# Side-chain changes in a minibinder against a bacterial DUF4326 protein

The target is a bacterial DUF4326 domain-containing protein.

Target sequence: MTDAGRLAPAQGPVGVQLRRSAGWRMPPNTVKVARPSRWGNPFVVTPLRDARTCVALFESAMQGIWSPAISAHLPEALNGYREHHAWLARLGAHPLDAVRELRGFNLACFCPVGAPCHRDVLLRLAAA

Starting minibinder: ETIQDLSRRIFKKAKEIEKEKGEEAGRDFEFDFKIVFGRRVAKIIMEKLGISVEKVAVMPMSEILRILSDEEKEELKKIMREFLK

Predicted complex (target, then binder):
Amino acid sequence: MTDAGRLAPAQGPVGVQLRRSAGWRMPPNTVKVARPSRWGNPFVVTPLRDARTCVALFESAMQGIWSPAISAHLPEALNGYREHHAWLARLGAHPLDAVRELRGFNLACFCPVGAPCHRDVLLRLAAA
Amino acid sequence: ETIQDLSRRIFKKAKEIEKEKGEEAGRDFEFDFKIVFGRRVAKIIMEKLGISVEKVAVMPMSEILRILSDEEKEELKKIMREFLK
Repeated sequence: MTDAGRLAPAQGPVGVQLRRSAGWRMPPNTVKVARPSRWGNPFVVTPLRDARTCVALFESAMQGIWSPAISAHLPEALNGYREHHAWLARLGAHPLDAVRELRGFNLACFCPVGAPCHRDVLLRLAAA
Repeated sequence: ETIQDLSRRIFKKAKEIEKEKGEEAGRDFEFDFKIVFGRRVAKIIMEKLGISVEKVAVMPMSEILRILSDEEKEELKKIMREFLK
């Protein structure tokens, strides 16, 4: 029988679900990317945006370019721009350069592993 | 030079403008770029896929870049290079 503990996470950084339950501890070599971390997704779920949409917006924001349909939905586009701009200010560097600091770390967020989460975007981009 | 490479240069230029002319000037440069660039992306994708601007607004940039032709990518790069002059 193989040692499952030795095989499972050793192949590279993974997503971790943060828990609030008593006794839960952050694994070693893990960075929190949930709010209020500067790596938190600035695009909040609303009645007009579901979780998948917020992750898609985050992925575009990571490119340092955001392509809103500003002319068709001006108030929503302006809110998205404000969210992105404030987030860029908190990062202080281009997102694709800043994300390098996450390379080699597991990334933790409250979202269940497998659910739509900006954690997966960060894992992919940090590894690149 | 990729669109991502040009994006890094746009970001750097915005920071240079901020340092030289103040925070507001840097923000105005970034905003103007994002409006011009975003409107052109939306126009291309709306015409290409026949979808509403609302649907383009939430497409991931990686998906947009995957479906753009080389010619369409070059059109976007020309916009970015204009801002870098």

All structures and binding effects are computed predictions, not measurements.

## 1. Arg8Asp, Lys34Ser, Val58Gln and Met80Leu

In the starting design, the first baseline, Arg8 (helix 1) lies against target His94 and Leu96 and forms a salt bridge with Asp97. Binder Lys34 (helix 2) meets target Tyr81, Val58 (helix 3) meets target Thr53, and Met80 (helix 5) grazes target Ile65. When the changes are introduced, predicted binding declines.

The variant has no reliable pose. Asp8 may repel target Asp97, although its effect is not isolated.

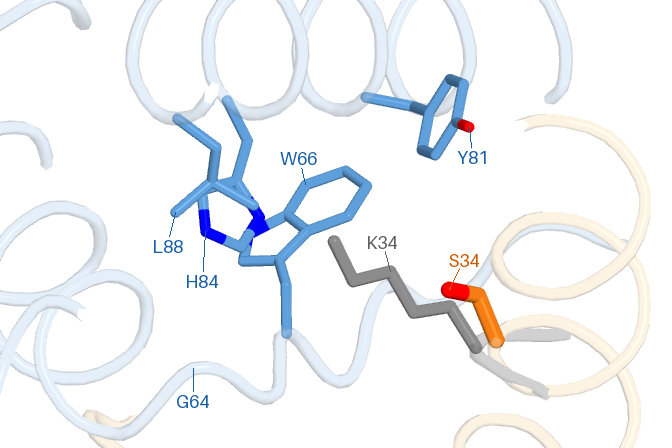
Lys34Ser, overlaid on the baseline pose, with the old side chain gray, the new one orange and target residues, including Trp66 and Tyr81, blue. Only one of the repeated predictions is pictured each time, with dashes for its possible hydrogen bonds; the text goes by what most predictions agree on, which may be fewer bonds.

## 2. Phe11Pro and Arg27Tyr

Phe11 in helix 1 rests on target Ala93 and His94, and Arg27 in helix 2 on target His85. The pair of changes is predicted to destabilize the complex severely.

No dependable placement emerges. Proline removes an aromatic surface and lacks the amide hydrogen needed within a helix, so it may distort helix 1.

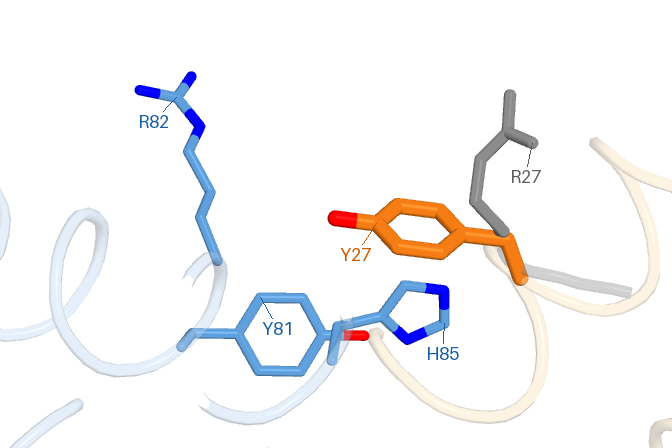
Arg27Tyr beside target Tyr81, Arg82 and His85.

## 3. Gln4Met, Arg27Lys, Lys34Arg and Met61Glu

Gln4 in helix 1 hydrogen-bonds to target Gln63, while Arg27 and Lys34 meet target His85 and Tyr81. Met61 in helix 4 nestles among target Ser60, Gln63 and Ile65. Modelled binding moves sharply downward.

The new contacts are uncertain. Glu61 is a plausible cause, since it would put a charge near the target's nonpolar Ile65 and acidic Glu59.

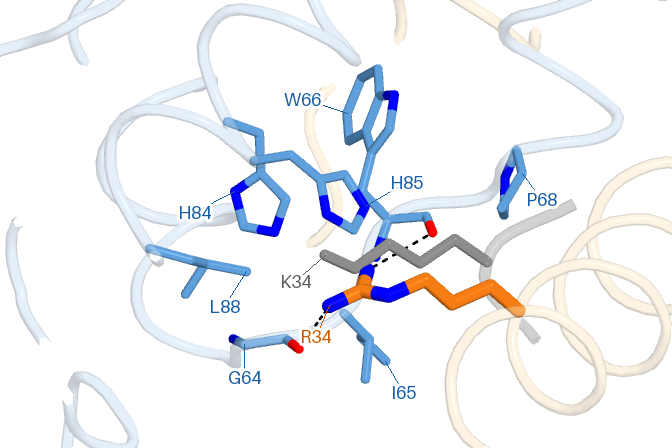
Lys34Arg with target Ile65, Trp66, His84 and His85.

## 4. Ser7Thr, Phe11Tyr, Lys34His and Arg39Ser

Ser7 in helix 1 hydrogen-bonds to target His94 and the Gln63 backbone. Binder Phe11 covers target Ala93 and His94, Lys34 meets target Tyr81, and Arg39 brushes target Ser71. With these changes, association should weaken.

Thr7 touches target Ile65 but lacks serine's hydrogen bonds. That loss may outweigh new bonds from Tyr11 and His34 to the target backbone at Ala93 and Trp66. Ser39 remains marginal.

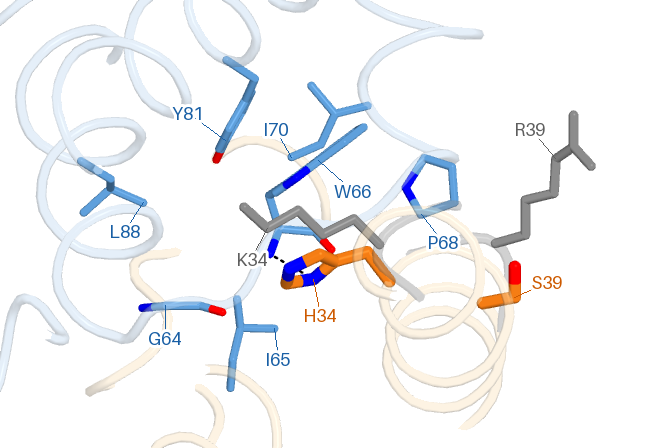
Lys34His and Arg39Ser with target Ile65, Trp66, Pro68 and Tyr81.

## 5. Arg8Met and Phe31Tyr

Binder Arg8 pairs with target Asp97 but also lies near the like-charged Arg100, and Phe31 in helix 2 leans on target Tyr81. When both are replaced, computed binding declines.

The pose is unresolved. Losing the salt bridge may cost more than relieving the repulsion saves, though the Tyr31 hydroxyl could also contribute.

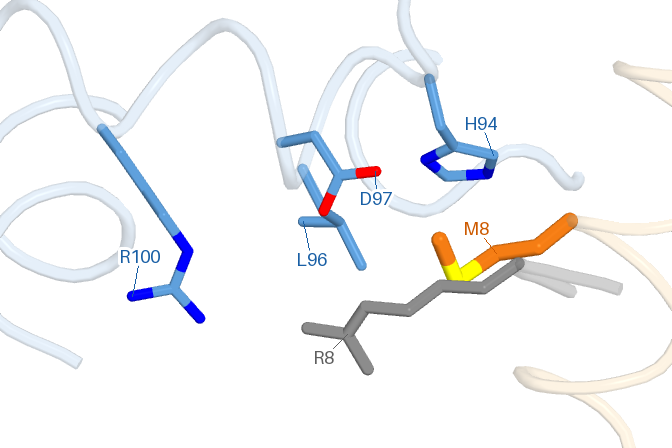
Arg8Met with target His94, Leu96, Asp97 and Arg100.

## 6. Ile35Asn and Gly38Asn

Both positions lie in helix 2, facing a target loop: Ile35 contacts its Ile70, and Gly38 skims its Ser67 and Pro68. The predicted outcome is a much more stable complex, and both changes enter the baseline.

Each asparagine touches the target only lightly. Elsewhere, binder Phe11, Glu30 and Phe31 gain packing against target Leu88, His85 and Arg82, respectively, while Met61 loses target Ile65. Polar amides may suit the loop's exposed backbone and let the binder settle differently, but their direct contacts do not explain so large a gain.

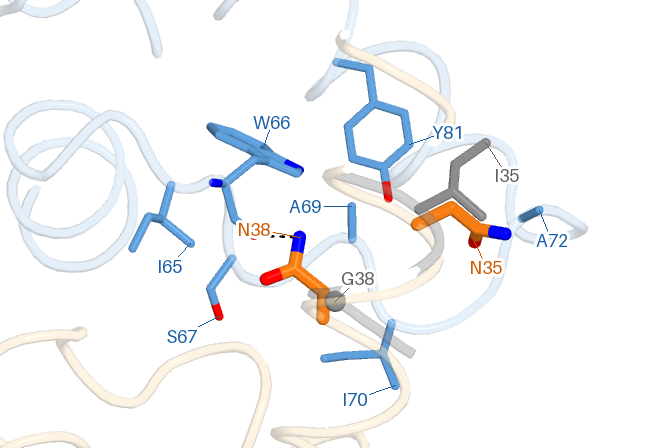
Gly38Asn and Ile35Asn with target Ile65, Trp66, Ser67 and Ile70.

## 7. Arg27Ser and Phe31Leu

Binder Arg27 lies along target His85, and Phe31 spans target Tyr81, Arg82 and His85. Relative to the new baseline, modelled binding falls steeply.

Ser27 hardly reaches target His85, Leu31 retains only target Tyr81, and binder Glu30 loses its hold on His85. The smaller side chains probably cannot cover this target helix.

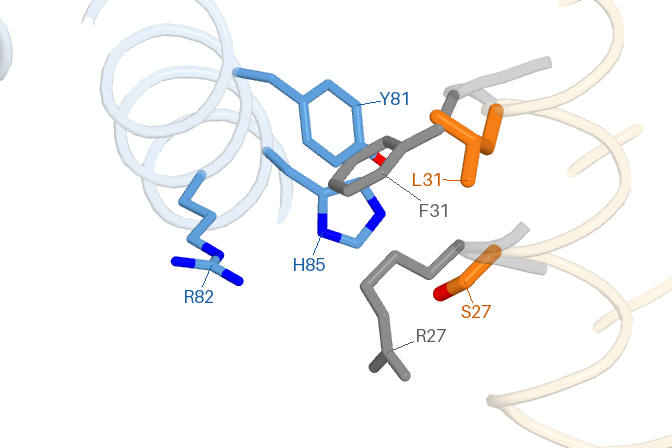
Phe31Leu and Arg27Ser opposite target Tyr81, Arg82 and His85.

## 8. Arg8Asp and Phe11Asn

Binder Arg8 bridges to target Asp97, and Phe11 now sits among target Leu88, Ala93 and His94. Once the changes are applied, contact with the target should weaken greatly.

The binder cannot be placed reliably. Charge reversal and lost aromatic packing are both likely costs, and the result agrees with the earlier replacements of Arg8.

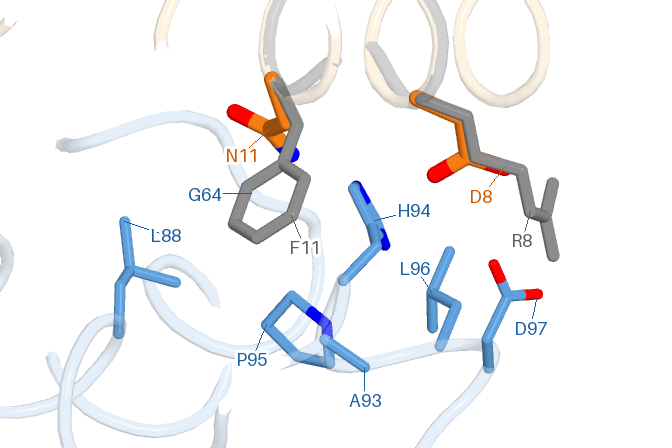
Arg8Asp and Phe11Asn, overlaid on the baseline pose, with target Leu88, His94 and Asp97.

## 9. Arg27Thr and Glu30Gln

Arg27 and Glu30, a turn apart in helix 2, both contact target His85, the glutamate with a hydrogen bond. When the changes are introduced, predicted binding declines markedly.

Thr27 hydrogen-bonds to target His85, but Gln30 only grazes it, and binder Phe31 loses target Arg82. The threonine's bond apparently cannot replace the original arrangement, perhaps because histidine prefers a carboxylate partner.

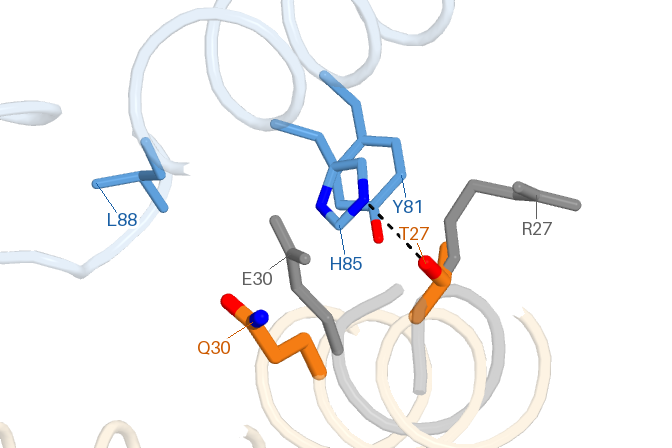
Glu30Gln and Arg27Thr with target Tyr81, His85 and Leu88.

## 10. Ser7Gln, Glu30Tyr, Phe31Tyr and Phe37Asp

Binder Ser7 bonds to target Gln63 and His94, Glu30 and Phe31 share target His85, and Phe37 in helix 2 covers target Ile65. The changes are expected to destabilize the complex greatly.

No trustworthy pose results. Asp37 would set a charge against a hydrophobic side chain, and the other, larger replacements may crowd the interface.

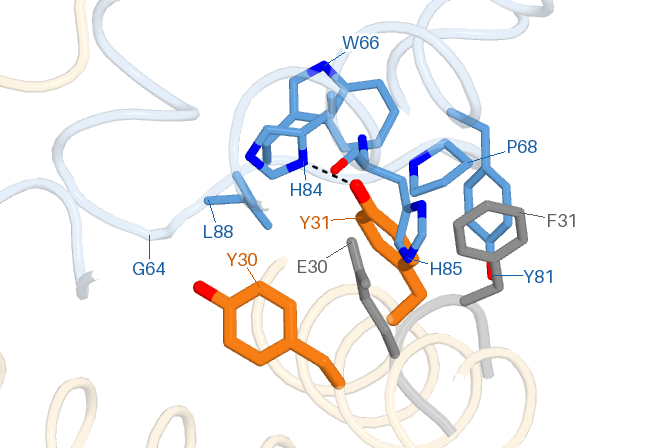
Phe31Tyr and Glu30Tyr with target Tyr81, His84, His85 and Leu88.

## 11. Phe11Tyr, Phe33Trp, Val58Ile and Ile64Lys

Binder Phe11 contacts target Leu88, Ala93 and His94, and Val58 contacts target Thr53. Phe33 (helix 2) and Ile64 (helix 4) have no persistent target partner. Modelled binding moves upward, and all four changes are carried forward.

Tyr11 bonds to the target's Ala93 backbone, Trp33 reaches target Ile65, Ile58 stays on target Thr53, and Lys64 brushes target Trp66 and Ile70. Binder Asn38 also gains a bond to the target's Ile65 backbone, although some packing at Arg82 and His85 is lost. Fuller coverage of Ile65 is a plausible reason. Tyr11 cannot take the credit alone, and it also featured in the decline at step 4.

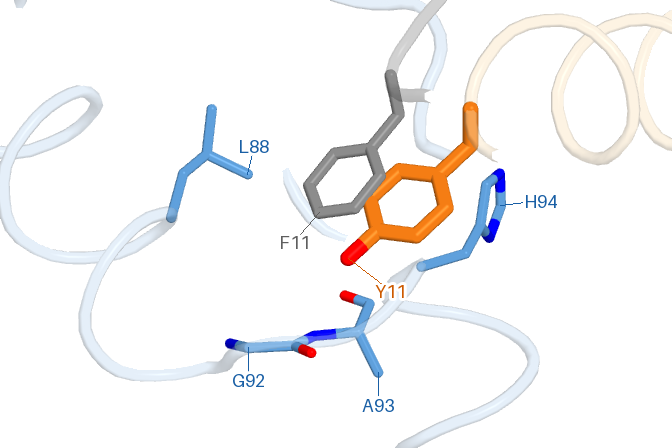
Phe11Tyr with target Leu88, Gly92, Ala93 and His94.

## 12. Gln4Glu and Ser62Asn

Binder Gln4 rests on target Leu96, while Ser62 in helix 4 holds target Glu59 through both backbone and side-chain hydrogen bonds. After these changes, association should weaken considerably.

Glu4 stays on target Leu96, but Asn62 bonds to target Ser60 instead, and binder Met61 also loses its bond to Glu59. Serine's short hydroxyl probably suits the geometry around Glu59 better, though the added charge at position 4 may also matter.

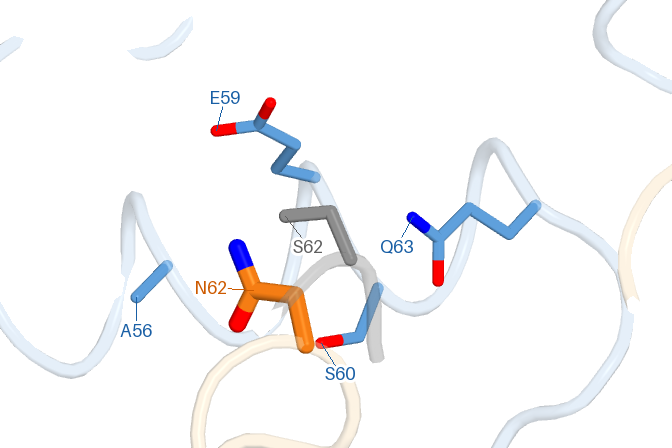
Ser62Asn with target Ala56, Glu59, Ser60 and Gln63.

## 13. Tyr11Leu, Phe37Val, Asn38Thr and Leu65Val

Binder Tyr11 lies on target Ala93 and His94. The binder's Phe37 and Leu65 both touch the target's Ile65, and Asn38 bonds to the target backbone at Ile65 and Ser67. With the replacements in place, predicted binding declines steeply.

The pose is indeterminate. Shorter, β-branched residues favor helices poorly and would probably uncover target Ile65 and give up the bonds to its loop.

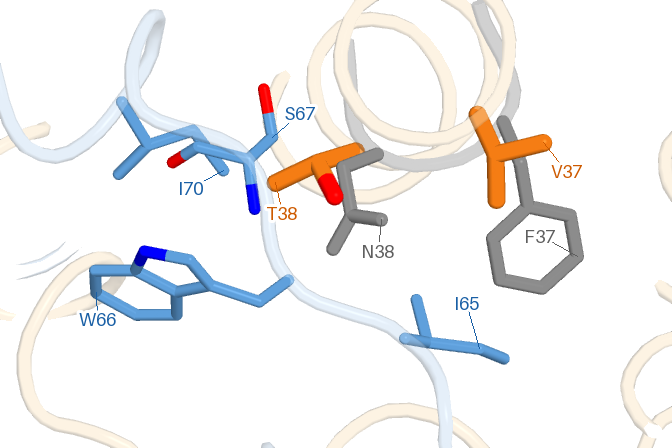
Asn38Thr and Phe37Val with target Ile65, Trp66, Ser67 and Ile70.

## 14. Met61Phe and Arg66Lys

In helix 4, Met61 contacts target Ser60, Gln63, Ile65 and Trp66, whereas Arg66 makes no lasting target contact. The computed outcome is a more stable complex, and both changes join the baseline.

Phe61 keeps these partners except Trp66, and its backbone still bonds to target Glu59 and Ser60. Binder Gln4 gains a bond to target Gln63, and Pro60 gains packing on target Glu59, while Tyr11 loses its hydrogen bond. Since Lys66 also lacks a steady partner, the fit of the rigid ring is the likelier cause, though it is not tested alone.

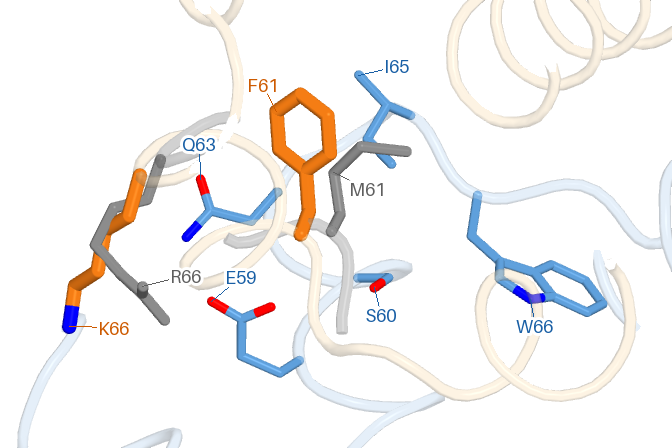
Met61Phe and Arg66Lys with target Glu59, Ser60, Gln63 and Ile65.

## 15. Tyr11Phe, Trp33Phe, Pro60Ser and Phe61Met

Three changes restore starting residues: Tyr11 currently meets target Ala93 and His94, and Trp33 and Phe61 both meet target Ile65. Pro60, in the loop before helix 4, touches target Ala56 and Glu59. Modelled binding drops far below the baseline.

Each new residue keeps the same partners, so the contacts do not explain the drop. Smaller packing surfaces and a looser loop are possibilities.

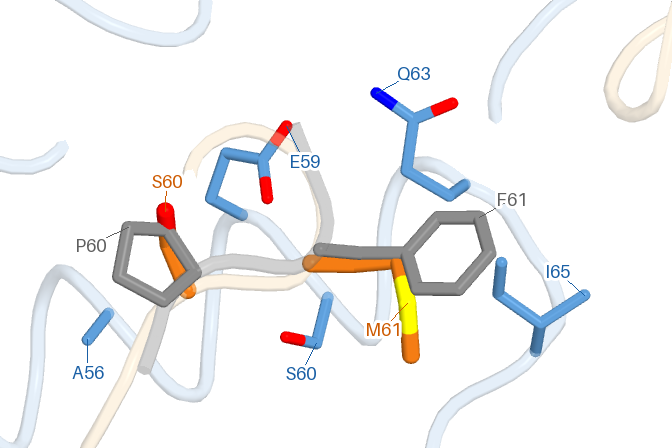
Binder changes Phe61Met and Pro60Ser with target Ala56, Glu59, Gln63 and Ile65.

## 16. Tyr11Trp and Ala42Leu

Binder Tyr11 sits on target Ala93 and His94, and Ala42 in helix 2 on target Ile70. When both are enlarged, contact with the target should weaken substantially.

Trp11 keeps the same partners, but Leu42 only skims target His73, and binder Val53 and Ala57 both lose target Ile70. Leucine may be too bulky for the space around Ile70, although a cost from tryptophan cannot be excluded.

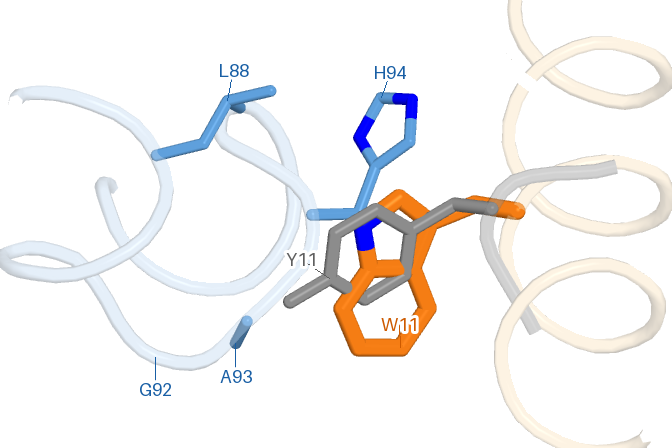
Tyr11Trp with target Leu88, Gly92, Ala93 and His94.

## The final design and what the target favors

The best design is the baseline from step 14, which has a confidently modelled interface and is predicted to bind far better than the start. It carries Phe11Tyr, Phe33Trp, Ile35Asn, Gly38Asn, Val58Ile, Met61Phe, Ile64Lys and Arg66Lys.

Final sequence: ETIQDLSRRIYKKAKEIEKEKGEEAGRDFEFDWKNVFNRRVAKIIMEKLGISVEKVAIMPFSEKLKILSDEEKEELKKIMREFLK

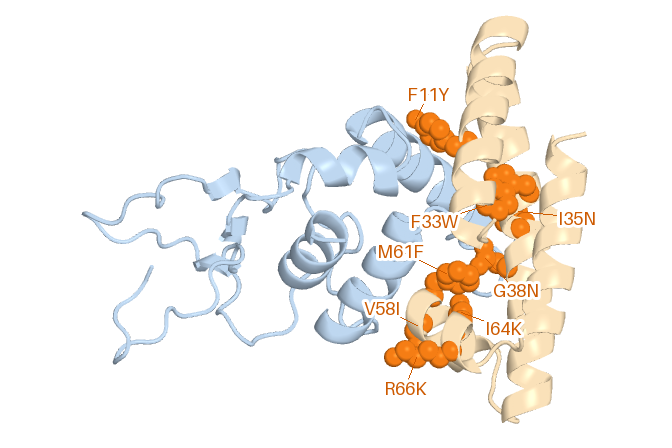
The final complex, with the target pale blue, the binder pale orange and side chains that differ from the start as orange spheres.

Because every step combines changes, preferences at single positions are inferences. The predictions favor aromatic binder residues at 33, 37 and 61 around target Ile65, asparagines at 35 and 38 to hydrogen-bond with the same loop, and a small alanine at 42 beside target Ile70.

In helix 1, they favor Ser7 bonding to target His94, Arg8 pairing with target Asp97, and tyrosine or phenylalanine at 11 over target Ala93 and His94. Binder Arg27, Glu30 and Phe31 are best retained opposite the target helix bearing Tyr81 and His85, as are Pro60 and Ser62 beside target Glu59.

The predictions disfavor acidic residues at binder positions 8, 37 and 61, proline within helix 1, smaller side chains at 27, 31 and 37, and added bulk at 7, 42 and 62.